The target is the 50S ribosomal protein L29 from Bacteroidota, or possibly one domain of it. Its site is a mostly helical surface that runs into the C-terminal tail, and the binder is a nanobody of 119 residues.

Target sequence: MTERELRKLEATIRSKMEDIKAQRISLKDSGIGGLMNSLKKVDEALYEKILPEYKKMAASANIFK

Starting nanobody: QLQLVETGGGLVKPGGSLRLSCVVSGFLVEDDTFAWVRQAPGKELEWVSSILGPDDETYYEDSVKGRFTISTDNAKNTLYLQMSSLKPEDTAVYYCARFDFQAGYYSYWGQGTQVTVSS

Predicted complex (target, then binder):
């Protein structure tokens, strides 16, 4: 994966987290789990950097609507 | 394999306290993210509180902040919800749930325990 493709993947993940927090999309329908899995496979260091934010989003968002 | 079992529900007067327990099998409570979620009669599911392993960061819904405390006992592999200053609005079935990071949602749930706050 190129550096440009990796930056696009990170940007997509962060955009999805904003959409979930804003209740524009549900956590389940967002596909964020699959995107995070893909990130882990290609750049584990970046995955570990984003993981705390992902955990906080999952723990604190009103995600059952 | 994975099992979440809630206990400790009951009938309590307004202003009272209860502690709910969720015994976890199949995963270590210290490594994962867990939530308490409730459903009042005729209402949708409502997130109450979460605890993130391993750093034990805690989060609360605004209406329970200062009254409810989420915690764990790693030796017993058990999640707790200490509820204080209970109000009739807290009447609900309370569930514990585990976040599945690979799936990206809460896919593991207990059976629930009933909490009734009434005069």
């Amino acid at each position: 994966m190129t550096e440009r493709e990796l930056r696009k993947l990170e940007a997509t993940i962060r955009s999805k987290m904003e959409d979930i927090k804003a209740q524009r999309i549900s956590l389940k329908d967002s596909g964020i789990g699959g995107l995070m899995n893909s990130l882990k496979k290609v750049d584990e260091a970046l995955y570990e950097k984003i993981l705390p934010e992902y955990k906080k989003m999952a723990a604190s968002a009103n995600i059952f609507k | 394999q994975l099992q979440l079992v809630e206990t400790g529900g009951g009938l309590v007067k307004p202003g009272g306290s209860l502690r709910l327990s969720c015994v976890v099998s199949g995963f270590l409570v210290e490594d994962d993210t867990f939530a308490w979620v409730r459903q009042a009669p005729g209402k949708e599911l409502e997130w109450v509180s979460s605890i993130l392993g391993p750093d034990d960061e805690t989060y609360y819904e605004d209406s329970v902040k200062g009254r409810f405390t989420i915690s764990t006992d790693n030796a017993k592999n058990t999640l707790y919800l200490q509820m204080s200053s209970l109000k009739p609005e807290d009447t609900a079935v309370y569930y514990c749930a585990r976040f599945d990071f690979q799936a990206g949602y809460y896919s593991y749930w207990g059976q629930g325990t009933q909490v009734t706050v009434s005069s």

Residues are numbered sequentially along each chain, without an antibody numbering scheme, and every swap is in the binder. All structures and binding outcomes here are computed, not measured.

## Design 1: Q102L

Is Q102L expected to increase the binder's affinity for the target?

Result: No; little change is expected. Leucine replaces a polar CDR3 side chain with a hydrophobic one, but neither version can be placed reliably on the target, so there are no contacts to compare. The start remains the best design so far.

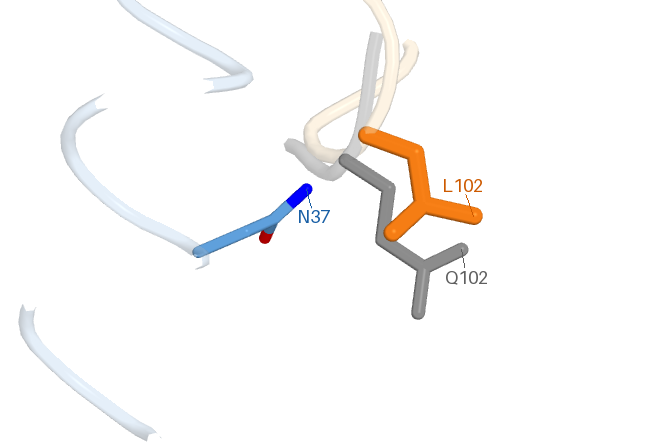
Q102L near target N37, with the old side chain in gray, the new one in orange and the target residue in blue. Each close-up shows one of several predicted models, with close polar atoms joined by dashes; the text goes by what most predictions agree on, which may be fewer bonds.

## Design 2: Q102A

Should Q102A go into the affinity-maturation round?

Result: Optional; predicted binding seems unaffected. With the smaller alanine, the CDR3 backbone at this position hydrogen-bonds to target N37. That contact brings no clear advantage over the start, and the swap is not kept.

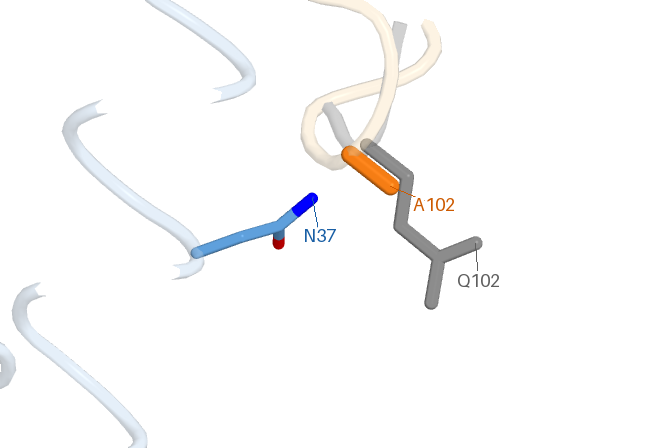
Q102A, shown with target N37.

## Design 3: Y105D

What would you expect if Y105D were applied and tested against the target?

Result: Expect roughly unchanged binding. An aromatic ring in CDR3 gives way to a short acidic side chain, and the binder's placement remains uncertain. The tyrosine stays.

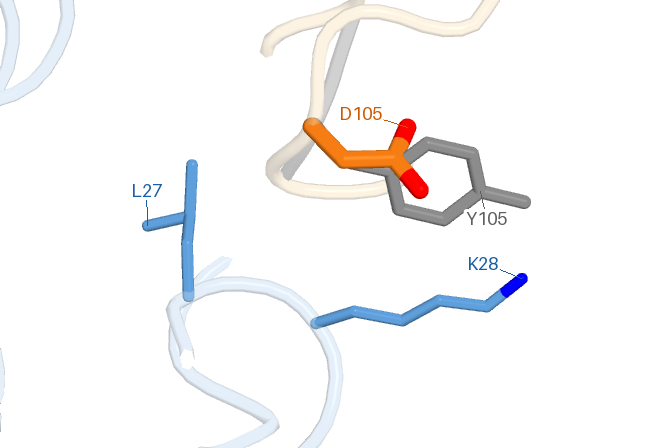
Y105D, shown with target L27 and K28.

## Design 4: E57S

How does E57S change binding?

Result: It leaves predicted binding about as is. Serine removes a negative charge from CDR2, but no dependable interface emerges to interpret. The start is carried forward.

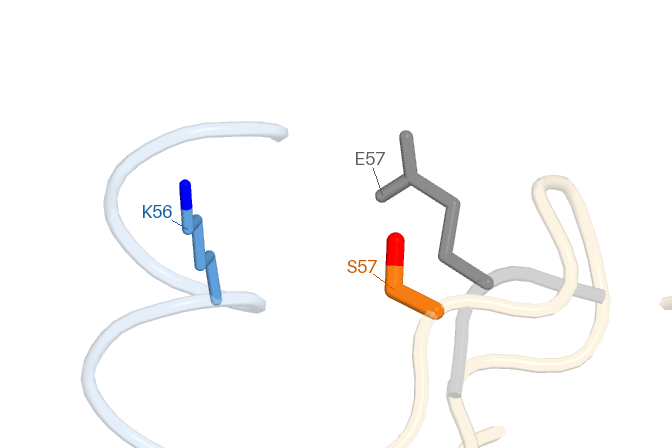
E57S, shown with target K56.

## Design 5: F99Y

Would dropping F99Y from the panel mean missing a better binder?

Result: No, it is predicted to bind about the same. Adding a hydroxyl to this CDR3 ring leaves the complex unresolved, and phenylalanine is retained.

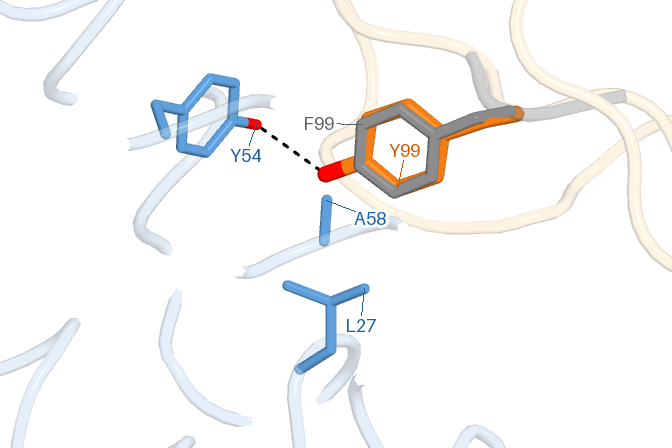
F99Y, shown with target L27, Y54 and A58.

## Design 6: Q102D

Does Q102D affect how the binder binds the target?

Result: It doesn't appear to in the predictions. The CDR3 aspartate only grazes target G33, G34 and N37. Like leucine and alanine here, it fails to displace the start.

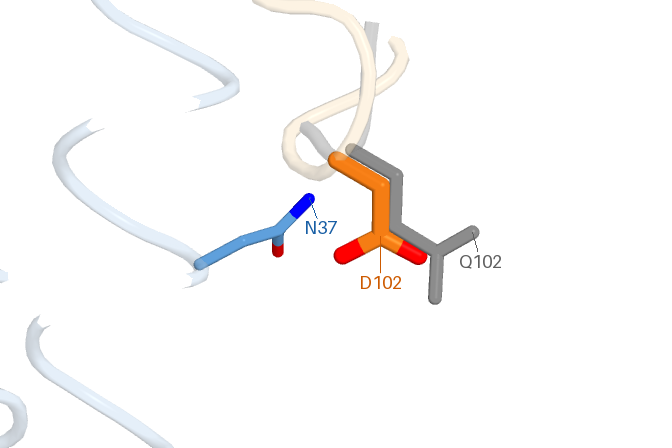
Q102D, shown with target N37.

## Design 7: A103Q

Is A103Q expected to raise affinity?

Result: No; it is expected to stay about level. A longer, polar side chain at this CDR3 position still yields no trustworthy placement, and the start remains the best design so far.

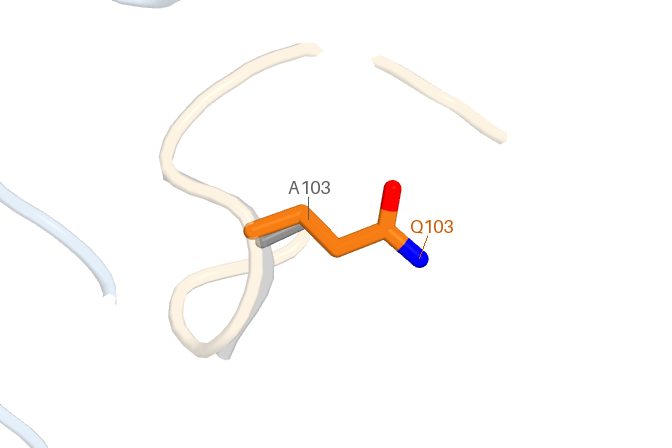
A103Q, with no target residue close enough to be drawn.

## Design 8: L52V

Does L52V belong in the affinity-maturation round?

Result: Yes; it seems to boost predicted binding greatly. The previously unplaced binder now has a defined position, with V52 in CDR2 resting against target K55. Valine is shorter than leucine but still hydrophobic, so it may fit the lysine's carbon chain without crowding the helix. This becomes the best design so far.

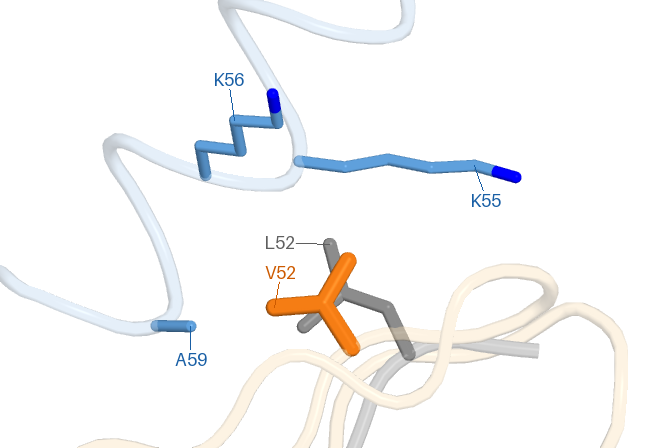
L52V, shown with target K55, K56 and A59.

## Design 9: S50N+G104D

What would you expect from testing S50N+G104D?

Result: Expect much weaker binding, most likely. Beforehand, S50 in CDR2 sits against target A59 and hydrogen-bonds to its backbone, while G104 in CDR3 skims target L27, K28, I32, G33 and Y54. Afterward, the binder has no reliable placement. Both swaps enlarge a small residue close to the target, so crowding is plausible, though neither can be blamed individually. Neither is kept.

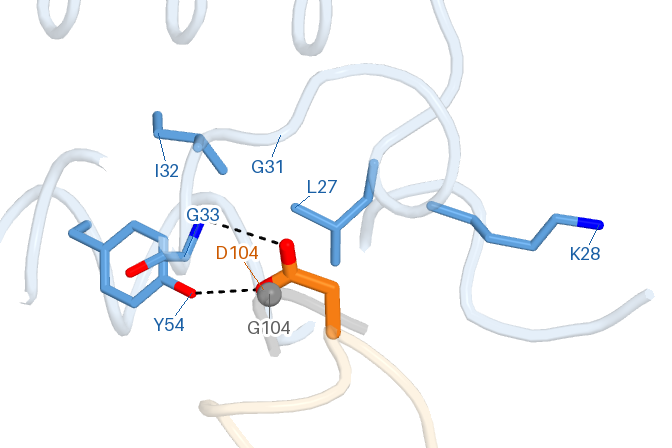
G104D, shown with target L27, K28, G31, I32, G33 and Y54.

## Design 10: P54E

Briefly, what does P54E do to binding?

Result: It boosts predicted binding. The CDR2 proline lightly brushes target K55, whereas the glutamate has no consistent partner in this design. The gains appear elsewhere: binder T33 hydrogen-bonds to the backbone of target K55, and binder V52 now also meets target K56. Removing the rigid proline may let the loop settle, and a negative charge may suit the nearby lysines. The best design so far is now L52V+P54E.

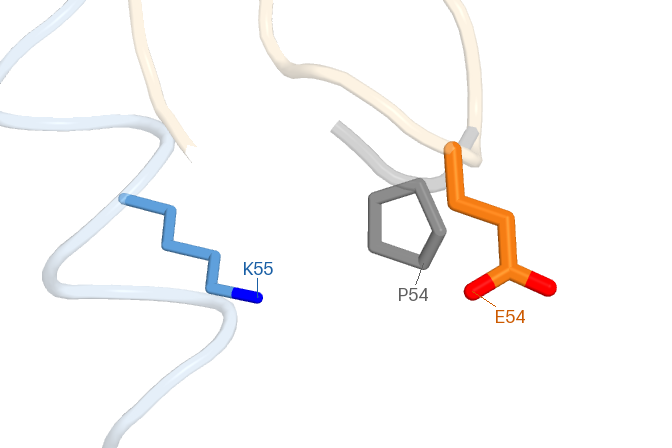
P54E, shown with target K55.

## Design 11: Q102T

If I leave Q102T off the panel, do I miss a better binder?

Result: No, modelled binding is about the same. Threonine keeps the hydrogen bond from the CDR3 backbone to target N37, which needs no particular side chain. Glutamine's packing against that asparagine is lost, as is the contact of binder Y106 with target L27, at little apparent cost. Q102 stays.

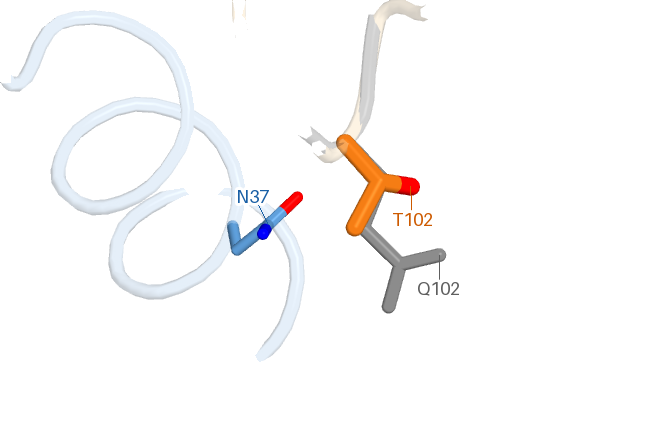
Q102T, shown with target N37.

## Design 12: Y59E

Can you tell me whether Y59E affects binding?

Result: It seems to: predicted binding weakens. The CDR2 tyrosine lies against target A59 and S60, while glutamate hardly reaches the alanine. Binder Y106 also loses its contact with target L27. A broad ring probably covers these small, uncharged residues better than a flexible acid does, and Y59 is retained.

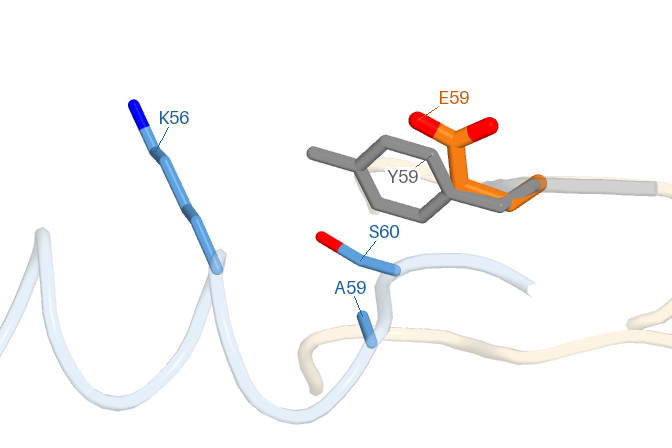
Y59E, shown with target K56, A59 and S60.

## Design 13: S50V+Y59L

Is S50V+Y59L expected to increase affinity?

Result: No; a large decrease is expected. Both original CDR2 residues contact target A59, and the tyrosine also covers target S60. With the swaps, the complex becomes uncertain. Valine lacks the hydroxyl that serine offers the target backbone, and leucine lacks the flat ring. Either loss, or both, could be responsible, and the pair is set aside.

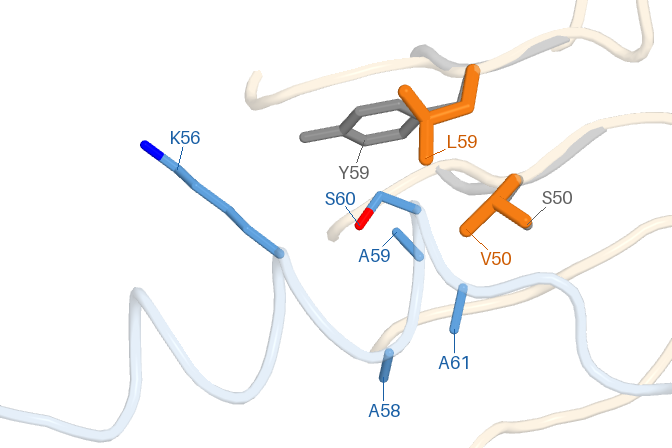
S50V+Y59L laid onto the earlier design's pose, with target K56, A58, A59, S60 and A61.

## Design 14: T33V+Y105N

Should T33V+Y105N go forward into affinity maturation?

Result: Yes; the pair seems to strengthen computed binding. In CDR1, T33 touches target A58 and A59 and hydrogen-bonds to the backbone of target K55. Valine, similar in shape but nonpolar, gives up that bond and nestles against all three.

In CDR3, Y105 leans on target K28, whereas asparagine only grazes target L27 and K28. Binder F101 also gains a contact with target L51. Better hydrophobic packing may explain the gain, but neither swap is isolated. Both join L52V+P54E in the best design so far.

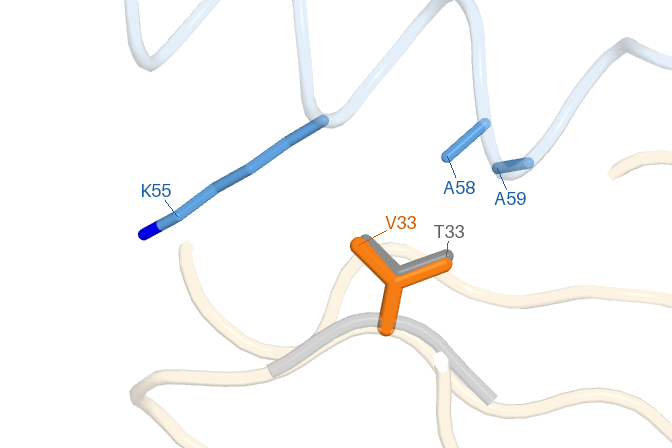
T33V, shown with target K55, A58 and A59.

## Design 15: V33Q

What would you expect if V33Q were applied?

Result: Expect far weaker binding, probably. The CDR1 valine fits against target K55, A58 and A59, and with glutamine the binder can no longer be placed with confidence. Threonine and valine are both accommodated here, which suggests room for a compact, branched side chain but not a longer polar one. V33 stays.

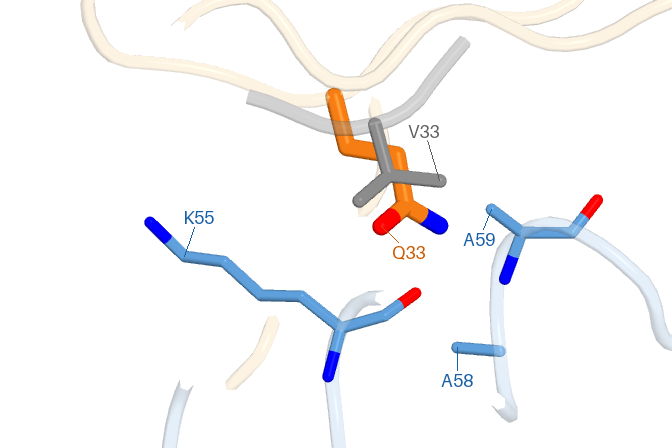
V33Q, shown with target K55, A58 and A59.

## Design 16: F101R+Y106E

In short, how does F101R+Y106E change binding?

Result: It severely erodes predicted binding. In CDR3, F101 contacts target L51, Y54 and K55, and its backbone hydrogen-bonds to that tyrosine. Binder Y106 lies against target L27, A58 and I63 and hydrogen-bonds to the alanine's backbone. With both rings replaced, no dependable interface remains. Charged side chains probably suit these largely nonpolar patches poorly, though each swap's share is unknown. Neither is kept.

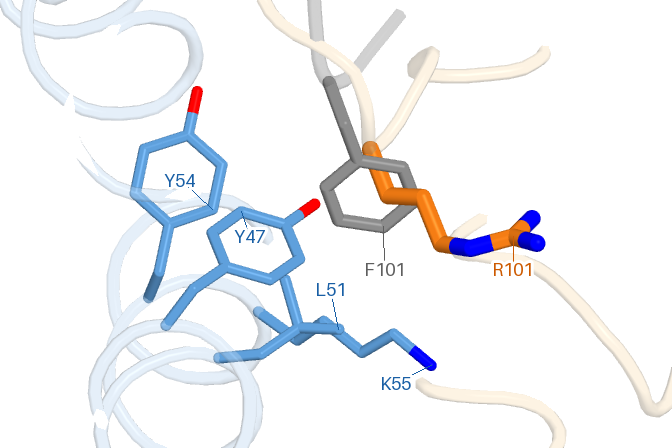
F101R, shown with target Y47, L51, Y54 and K55.

## The overall best design

Which design ranks highest?

Design 14, carrying T33V+L52V+P54E+Y105N, is predicted to bind far better than the start, and its interface is modelled with confidence.

Final sequence: QLQLVETGGGLVKPGGSLRLSCVVSGFLVEDDVFAWVRQAPGKELEWVSSIVGEDDETYYEDSVKGRFTISTDNAKNTLYLQMSSLKPEDTAVYYCARFDFQAGNYSYWGQGTQVTVSS

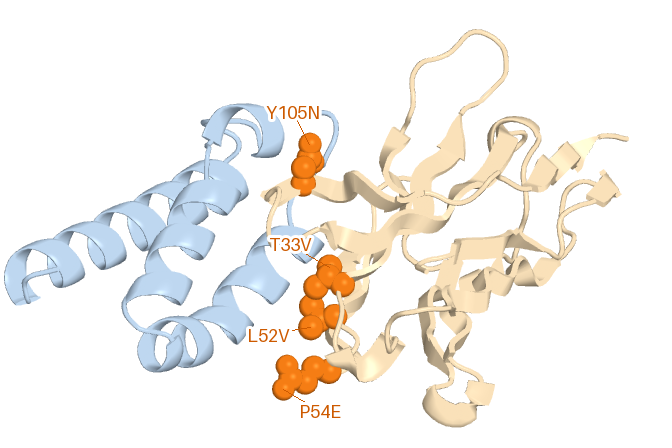
The whole final complex, with the target in pale blue, the binder in pale orange and the side chains that differ from the start as orange spheres.

## What the target wants

Which features do the predictions favor?

They favor compact side chains against the target helix from K55 to A59: valine at binder positions 33 and 52, and serine at 50, which hydrogen-bonds to the target backbone. Acidic CDR2 residues border this patch. In the final model, binder E54 forms a salt bridge with target K55, and binder D55 and E57 pair with target K56.

Aromatic rings supply much of the remaining contact. Binder F99, F101 and Y106 together cover target L27, L51, Y54, A58 and I63, while binder Y59 covers target A59 and S60. The binder's hydrophobic framework residues V37, L45, W47 and W109 surround target F64, although no swap tests them. Binder position 102 bonds through its backbone and accepts glutamine or threonine.

In the binder, the predictions argue against leucine at 52, glutamine at 33, proline at 54 and glutamate at 59. They also disfavor S50N+G104D, S50V+Y59L and F101R+Y106E, each judged only as a pair. Overall, they favor keeping close-fitting positions small, the rings over the nonpolar patches intact, and negative charge beside target K55 and K56.